A phenylalanine carried on a loop was the most distinctive residue of this site, an aromatic ring set near a group of hydrophobic strand residues and several lysines. The target was a cupin 2 conserved barrel domain-containing protein from Hymenobacteraceae, possibly just one domain of it, and the binder was a helical minibinder of 82 residues.

Target sequence: MKMNIPEQLEFKDDKPATLQLKNTDKQHTIVIGLKKGQILKKHFSATPALLIVLKGLIAFEMEGTTTQVAALNTFDIPPTIPHEVTGVEESIFLLIKDKA

Starting binder: GEEEISEEELEELIKDVKIAVKILKRAKKKGKINKKELLEAAKIFVEGLLQFNPENSDELKEILMKVAEEYIEKLEKEEEEQ

In silico complex, binder last:
């Protein structure tokens, strides 16, 4: 079934927008939307994850290092290491998490 | 609101917490983190898990933290018996 992410993703003032795309025994895929300046607060995955930016620009902070990730770029997120994501501009990205 | 988490949804969150605790406990066994760091990581995980959940509440956080703490103690006890 086709889905249009921008149409389904509801941006919010008080927290990141989230949309669950797929949740199987092997993987969990979530869309995250951030308004400019909005923060997906410090967190980590128990398993490896792949971050893929669909629109905009984010700042990915992990272990004291900040990496800017623009649309159509990716970031490999190691398991168990806390990180934080800030929307440098209005952004939409995927988090594709392995399951244990 | 007054939305309540479903039983099925709560069971999935509990499962996620237990999996994360088990993985963090392995890092402790390898000497990469101590018990204080394990508990702090569990707190960060639970708080992170809930920011992705639309039914986030202080009560749910307390439930999941208790699950994490009890599961840590269970795994510690099992190691001592091996």
């Amino acid at each position: 079934m086709k889905m249009n992410i921008p149409e389904q993703l509801e941006f919010k003032d008080d927290k990141p927008a989230t949309l669950q795309l797929k949740n199987t025994d092997k993987q969990h895929t979530i869309v995250i939307g951030l308004k400019k300046g909005q923060i997906l607060k410090k967190h980590f995955s128990a398993t490896p994850a792949l971050l893929i930016v669909l629109k905009g620009l984010i700042a990915f902070e992990m272990e004291g290092t900040t990496t800017q990730v623009a649309a159509l770029n990716t970031f490999d997120i190691p398991p168990t290491i806390p990180h934080e994501v800030t929307g440098v501009e209005e952004s939409i990205f995927l988090l594709i998490k392995d399951k244990a | 609101g007054e939305e309540e988490i479903s039983e099925e949804e709560l069971e999935e969150l509990i499962k996620d917490v237990k999996i994360a605790v088990k993985i963090l406990k392995r890092a402790k066994k390898k000497g990469k983190i101590n018990k204080k760091e394990l508990l702090e990581a569990a707190k960060i995980f639970v708080e992170g898990l809930l920011q992705f959940n639309p039914e986030n509440s202080d009560e749910l956080k307390e439930i999941l933290m208790k699950v994490a703490e009890e599961y840590i103690e269970k795994l510690e006890k099992e190691e001592e018996e091996q």

All structures and rankings here were computed predictions, not laboratory measurements. Each candidate carried a few swaps and was compared with the reference, the best design up to that point.

At the start, binder Leu24 in helix 1 and Ile44 and Phe45 in helix 2 gathered around that loop ring, target Phe44. Binder Ile23 rested on target Ala46. Further along helix 2, Gln51 lay against target Leu40 and Lys41 and hydrogen-bonded to the Lys41 backbone, while its neighbour Phe52 sat among target Ile30, Ile32, Leu40, His43 and Leu95.

The first candidate, I44L+E47K, ranked far lower. Binder Ile44 had touched target His43 and Phe44, whereas Glu47, also in helix 2, had no lasting partner. The new complex could not be placed reliably, leaving no contacts to compare. Turning an acid into a base near a lysine-rich site may have been costly, but this pair could not separate that from the reshaping of residue 44.

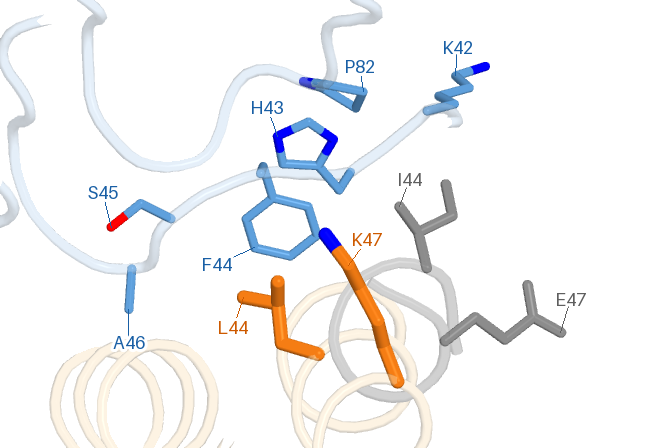
I44L+E47K overlaid on the earlier design's pose near target His43, Phe44 and Pro82, with old side chains gray, new ones orange and target residues blue. Dashes in these pictures mark polar contacts in a single prediction; only those that persist from model to model count as bonds in the text.

A41M+E80A ranked far higher and became the reference. In helix 2, Ala41 had only grazed target Phe44, but methionine settled against both Phe44 and Pro82. A long, flexible, nonpolar side chain suits the space beside such rings, and filling it was the likeliest source of the gain. Binder Ile19 also picked up target Ala100. Residue 80 in helix 3 stayed off the interface, though its contribution was not tested separately.

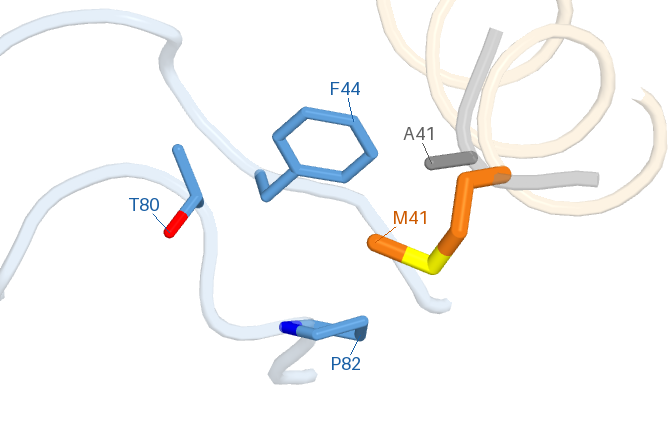
A41M beside target Phe44, Thr80 and Pro82.

With L24F+M41S+F52H, the design ranked far lower. No trustworthy pose emerged, so only the old contacts offered clues. Binder Leu24 and Met41 had both leaned on target Phe44, and Phe52 had occupied the hydrophobic strand patch. The swaps enlarged the first, made the second small and polar, and gave the third a more polar ring. Any of these could have spoiled the fit.

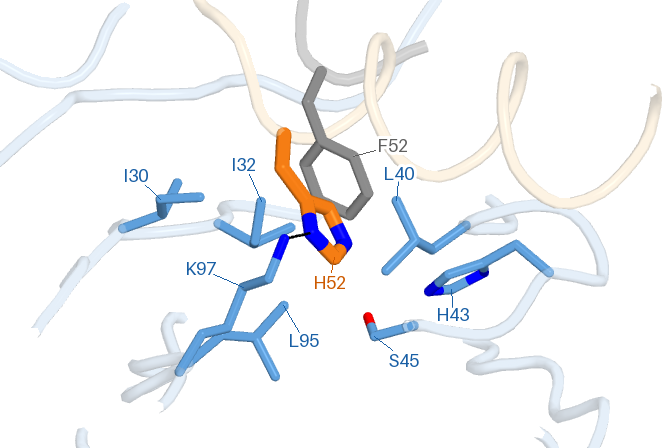
F52H among target Ile30, Ile32, Leu40, His43 and Leu95.

A27M+N53V ranked higher and was carried forward. Ala27 in helix 1 had made no consistent contact, while methionine reached target Thr80, whose methyl group offers a small nonpolar surface. Binder loop residue 53 had no steady partner as either asparagine or valine. Met41 lost its contact with target Pro82, so the added reach of Met27 plausibly outweighed that loss, unless Val53 helped indirectly.

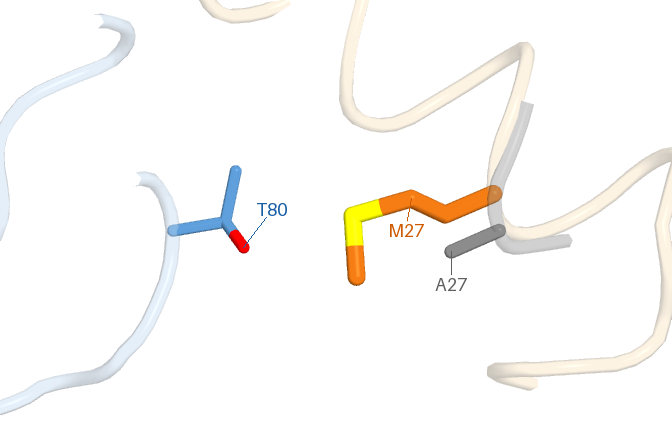
A27M next to target Thr80.

The candidate M41Y+F52L ranked far lower. Tyr41 retained target Phe44 and added Pro82, so that position showed no obvious defect. Leu52, however, merely brushed target Thr18, Gln20, Ile30, Ile32, Leu40 and Lys97, where phenylalanine had been firmly seated. Leucine is hydrophobic too, but it probably lacked the breadth to cover this patch.

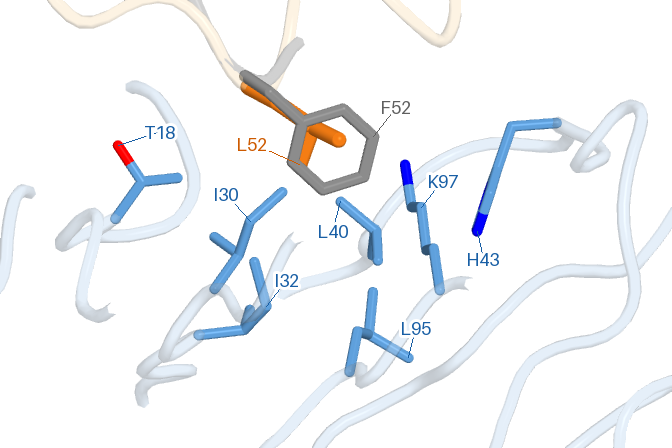
F52L with target Thr18, Ile30, Ile32, Leu40, His43, Leu95 and Lys97.

I19V+Q51N ranked lower. In helix 1, the smaller Val19 gave up target Ala100 and only skimmed Ala46. Asn51 kept the contacts of glutamine, including the hydrogen bond to the target Lys41 backbone. Elsewhere, binder Ile44 and Phe52 both lost target His43, while the Val53 backbone gained a hydrogen bond to target Lys15. A shorter amide may have held its bond by shifting the binder.

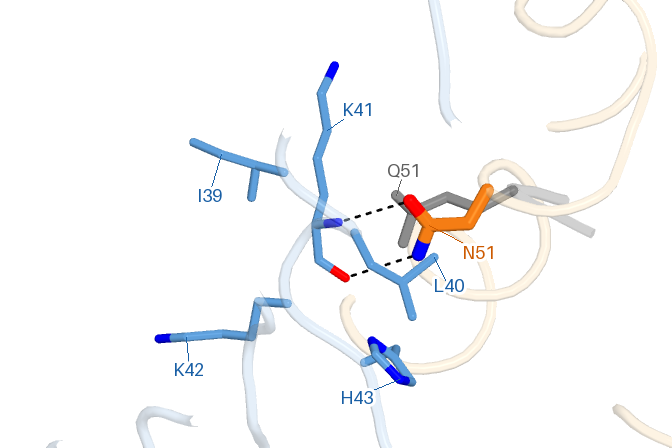
Q51N beside the target segment from Ile39 to His43.

Q51N+L75V also ranked lower. Residue 75 in helix 3 was away from the target before and after. Asn51 again preserved the contacts with target Leu40 and Lys41, and binder Ile44 again lost target His43. New hydrogen bonds from the backbones of binder Leu50 and Val53 to target Lys15 did not rescue the design. The recurring pattern cast suspicion on the shortened amide.

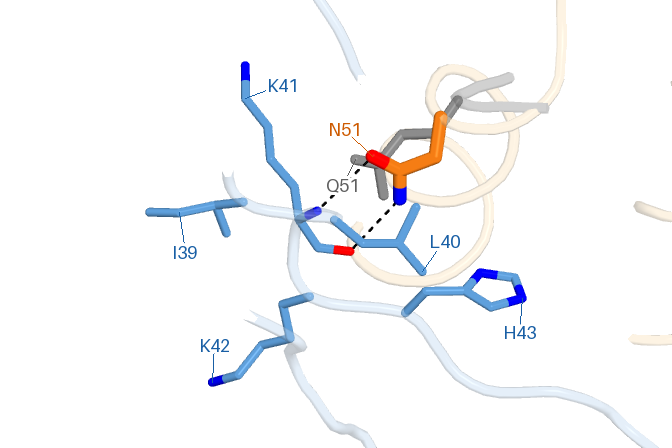
Q51N with target Leu40, Lys41 and their neighbours.

For E47K+P54E, the result was a far lower rank. Binder Glu47 had lacked a regular partner, and loop residue Pro54 had lightly touched target Lys15. The candidate's position on the target was too uncertain to interpret. Both candidates carrying Lys47 had now behaved this way, which suggested a charge effect or a disturbance within the binder, although direct contacts did not explain it.

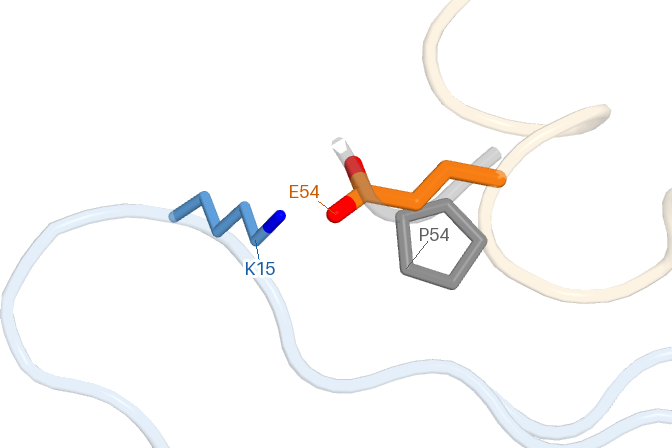
P54E overlaid on the earlier design's pose, near target Lys15.

E12L+Q51W ranked far lower. Glu12 in helix 1 had formed a hydrogen bond with target Asn23 and a salt bridge with Lys99. Leucine could make neither and hardly reached Asn23. Trp51 still lay against target Leu40 and Lys41, but the backbone hydrogen bond was gone. Each swap traded polar bonding for hydrophobic surface, and either loss could have mattered.

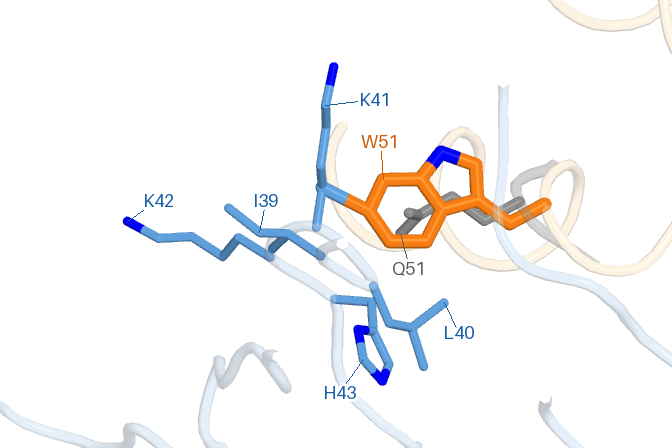
Q51W against the target segment around Leu40 and Lys41.

I44L+P54E+N56P ranked higher and took over as the reference. Binder Ile44 had spanned target Lys42, His43 and Phe44, whereas Leu44 lay against Phe44 and Pro82. In the binder loop, Glu54 replaced the faint touch of proline with a salt bridge to target Lys12 and a backbone hydrogen bond to Lys15. Unlike proline, glutamate offers both a negative charge and a backbone NH. Pro56 just reached target Lys15, where asparagine had made no stable contact.

No single swap could claim the gain. Still, I44L and P54E had each fared badly when paired with E47K, so their success here pointed to Lys47 as the earlier problem.

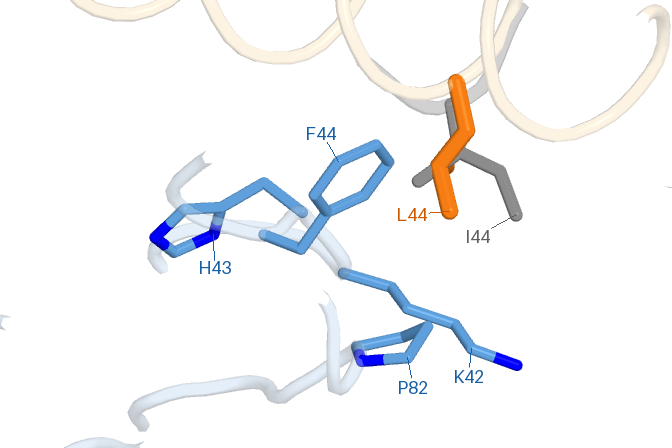
I44L with target Lys42, His43, Phe44 and Pro82.

L39K+E70K ranked about level with the reference and was not kept. Neither residue 39 in helix 2 nor residue 70 in helix 3 engaged the target, before or after. Added positive charge was tolerated here, so any penalty from Lys47 was probably local.

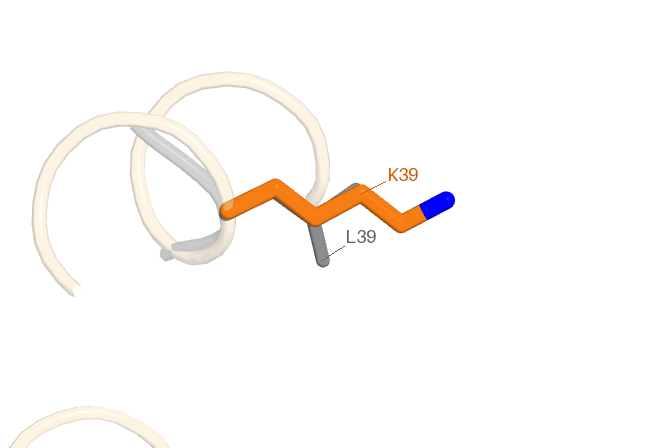
L39K, with no target residue close enough to be drawn.

The combination Q51N+L75V+E76A ranked lower. The two helix 3 positions remained clear of the target. Asn51 held target Leu40 and the hydrogen bond to the Lys41 backbone, but no longer nestled against Lys41. Asparagine had now lowered the rank in varied company, though never alone, suggesting that the extra methylene of glutamine provided a better spacing.

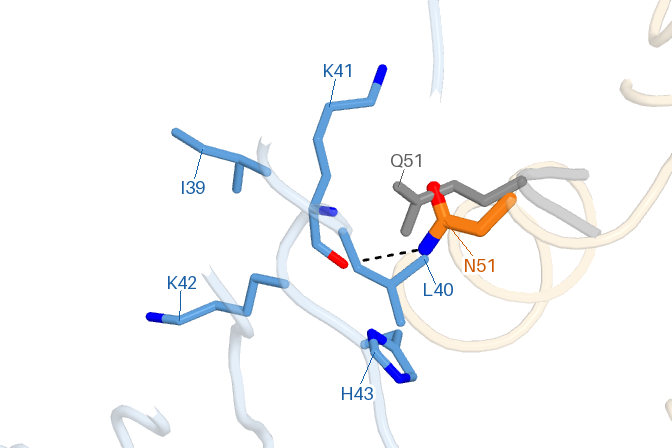
Q51N near target Ile39, Leu40, Lys41, Lys42 and His43.

I23Y+F52L+E54K ranked far lower. Tyr23 left target Ala46 to touch and hydrogen-bond with Thr80, which binder Met27 lost. Leu52 kept only target Ile30 from the old patch and made a backbone hydrogen bond to Gln20. Lys54 forfeited the bonds to target Lys12 and Lys15, making just glancing contacts with Lys15, Thr18 and Gln20. Binder Phe45 gained target Ser45. An underfilled patch and repulsion between lysines were both plausible causes.

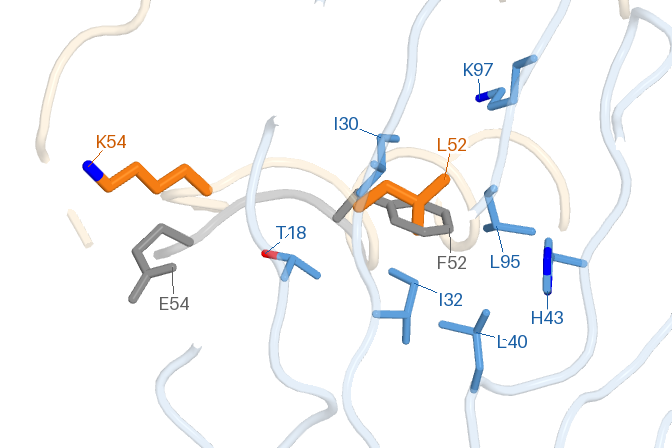
F52L and E54K with target Thr18, Ile30, Ile32, Leu40, His43, Leu95 and Lys97.

F45Y+E54T left the rank essentially unchanged, and the reference stayed. Tyr45 met target Phe44 as phenylalanine had, so the added hydroxyl seemed acceptable. Thr54 kept the backbone hydrogen bond to target Lys15 without the Lys12 salt bridge, and binder Ile19 lost target Ala100. The salt bridge therefore looked dispensable, at least alongside Tyr45.

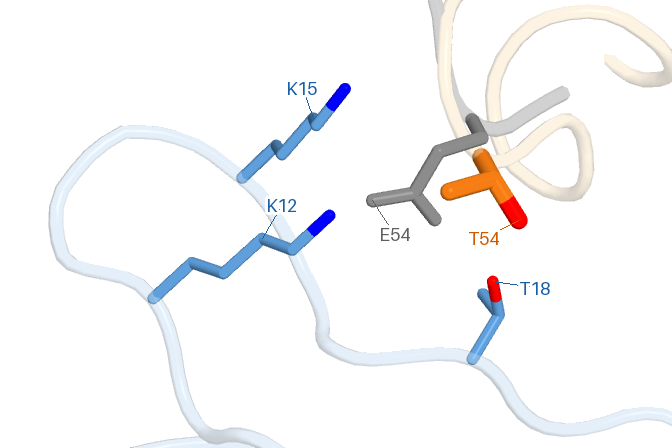
E54T near target Lys12, Lys15 and Thr18.

L44F+Q51E+E54Y ranked far lower. Phenylalanine at binder position 44 contacted target Lys42 and His43, abandoning the target Phe44 and Pro82 that leucine had covered. Glu51 lost target Leu40 and Lys41 and only skirted Lys15, Pro16 and Thr18, while Tyr54 lost its hold on the target altogether. Glutamate lacks the side-chain hydrogen-bond donor of glutamine, which may have mattered, but so broad a rearrangement could not be pinned on one swap.

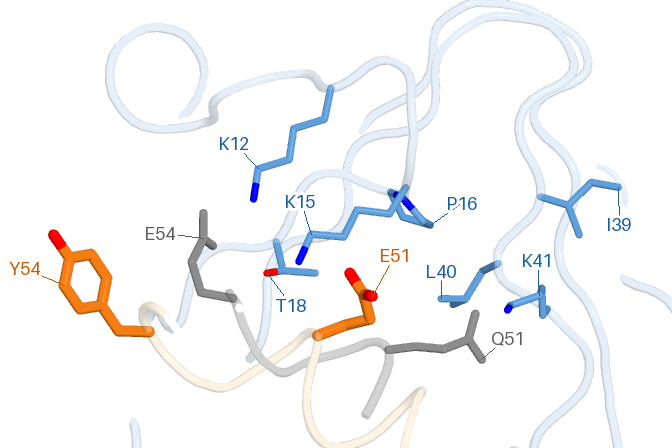
Q51E and E54Y with target Lys12, Lys15, Pro16, Thr18, Ile39, Leu40 and Lys41.

E8D+E11R+E62N ranked much the same as the reference and was set aside. Positions 8 and 11 in helix 1 and 62 in helix 3 had no persistent target contact in either form, consistent with their tolerance of altered length and charge.

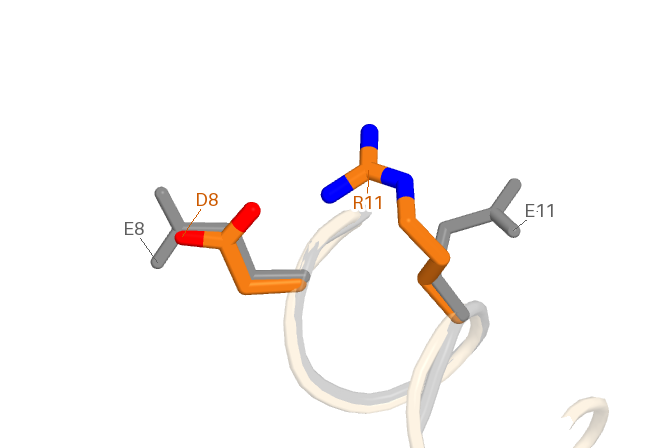
E8D and E11R, with no target residue near enough to be drawn.

The best design overall was the reference established by I44L+P54E+N56P, which also carried A41M+E80A and A27M+N53V. It ranked far higher than the start, and its interface was predicted with confidence.

Final binder: GEEEISEEELEELIKDVKIAVKILKRMKKKGKINKKELLEMAKLFVEGLLQFVEEPSDELKEILMKVAEEYIEKLEKEEAEQ

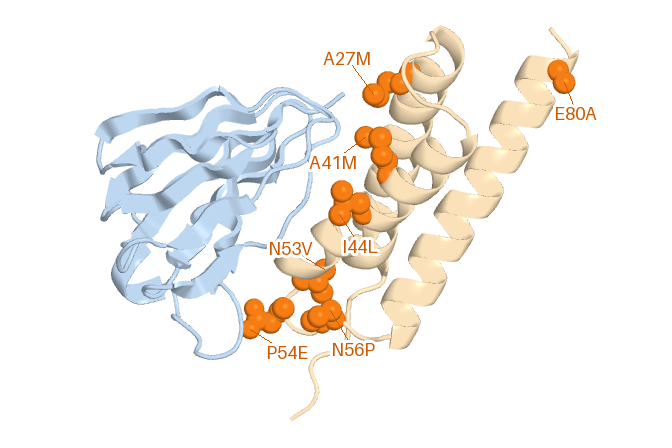
The whole final complex, with the target pale blue, the binder pale orange and side chains that differ from the start as orange spheres.

Taken together, the predictions favored a binder that enclosed target Phe44 with nonpolar side chains: Leu24, Met41, Leu44 and phenylalanine or tyrosine at 45. Binder Ile19, Ile23 and Met27 extended that surface to target Ala100, Ala46 and Thr80. The strand patch of target Ile30, Ile32, Leu40 and Leu95 was best served by the broad hydrophobic ring of binder Phe52, with Gln51 beside it reaching the target Lys41 backbone. At binder position 54, glutamate or threonine maintained a backbone hydrogen bond to target Lys15, and binder Glu12 seemed worth keeping for target Asn23 and Lys99.

The predictions disfavored candidates with lysine at binder position 47, leucine or histidine at 52, asparagine, tryptophan or glutamate at 51, and lysine or tyrosine at 54, although each was seen only alongside other swaps. Charge changes at binder positions 11, 39, 62 and 70, away from the interface, made little predicted difference.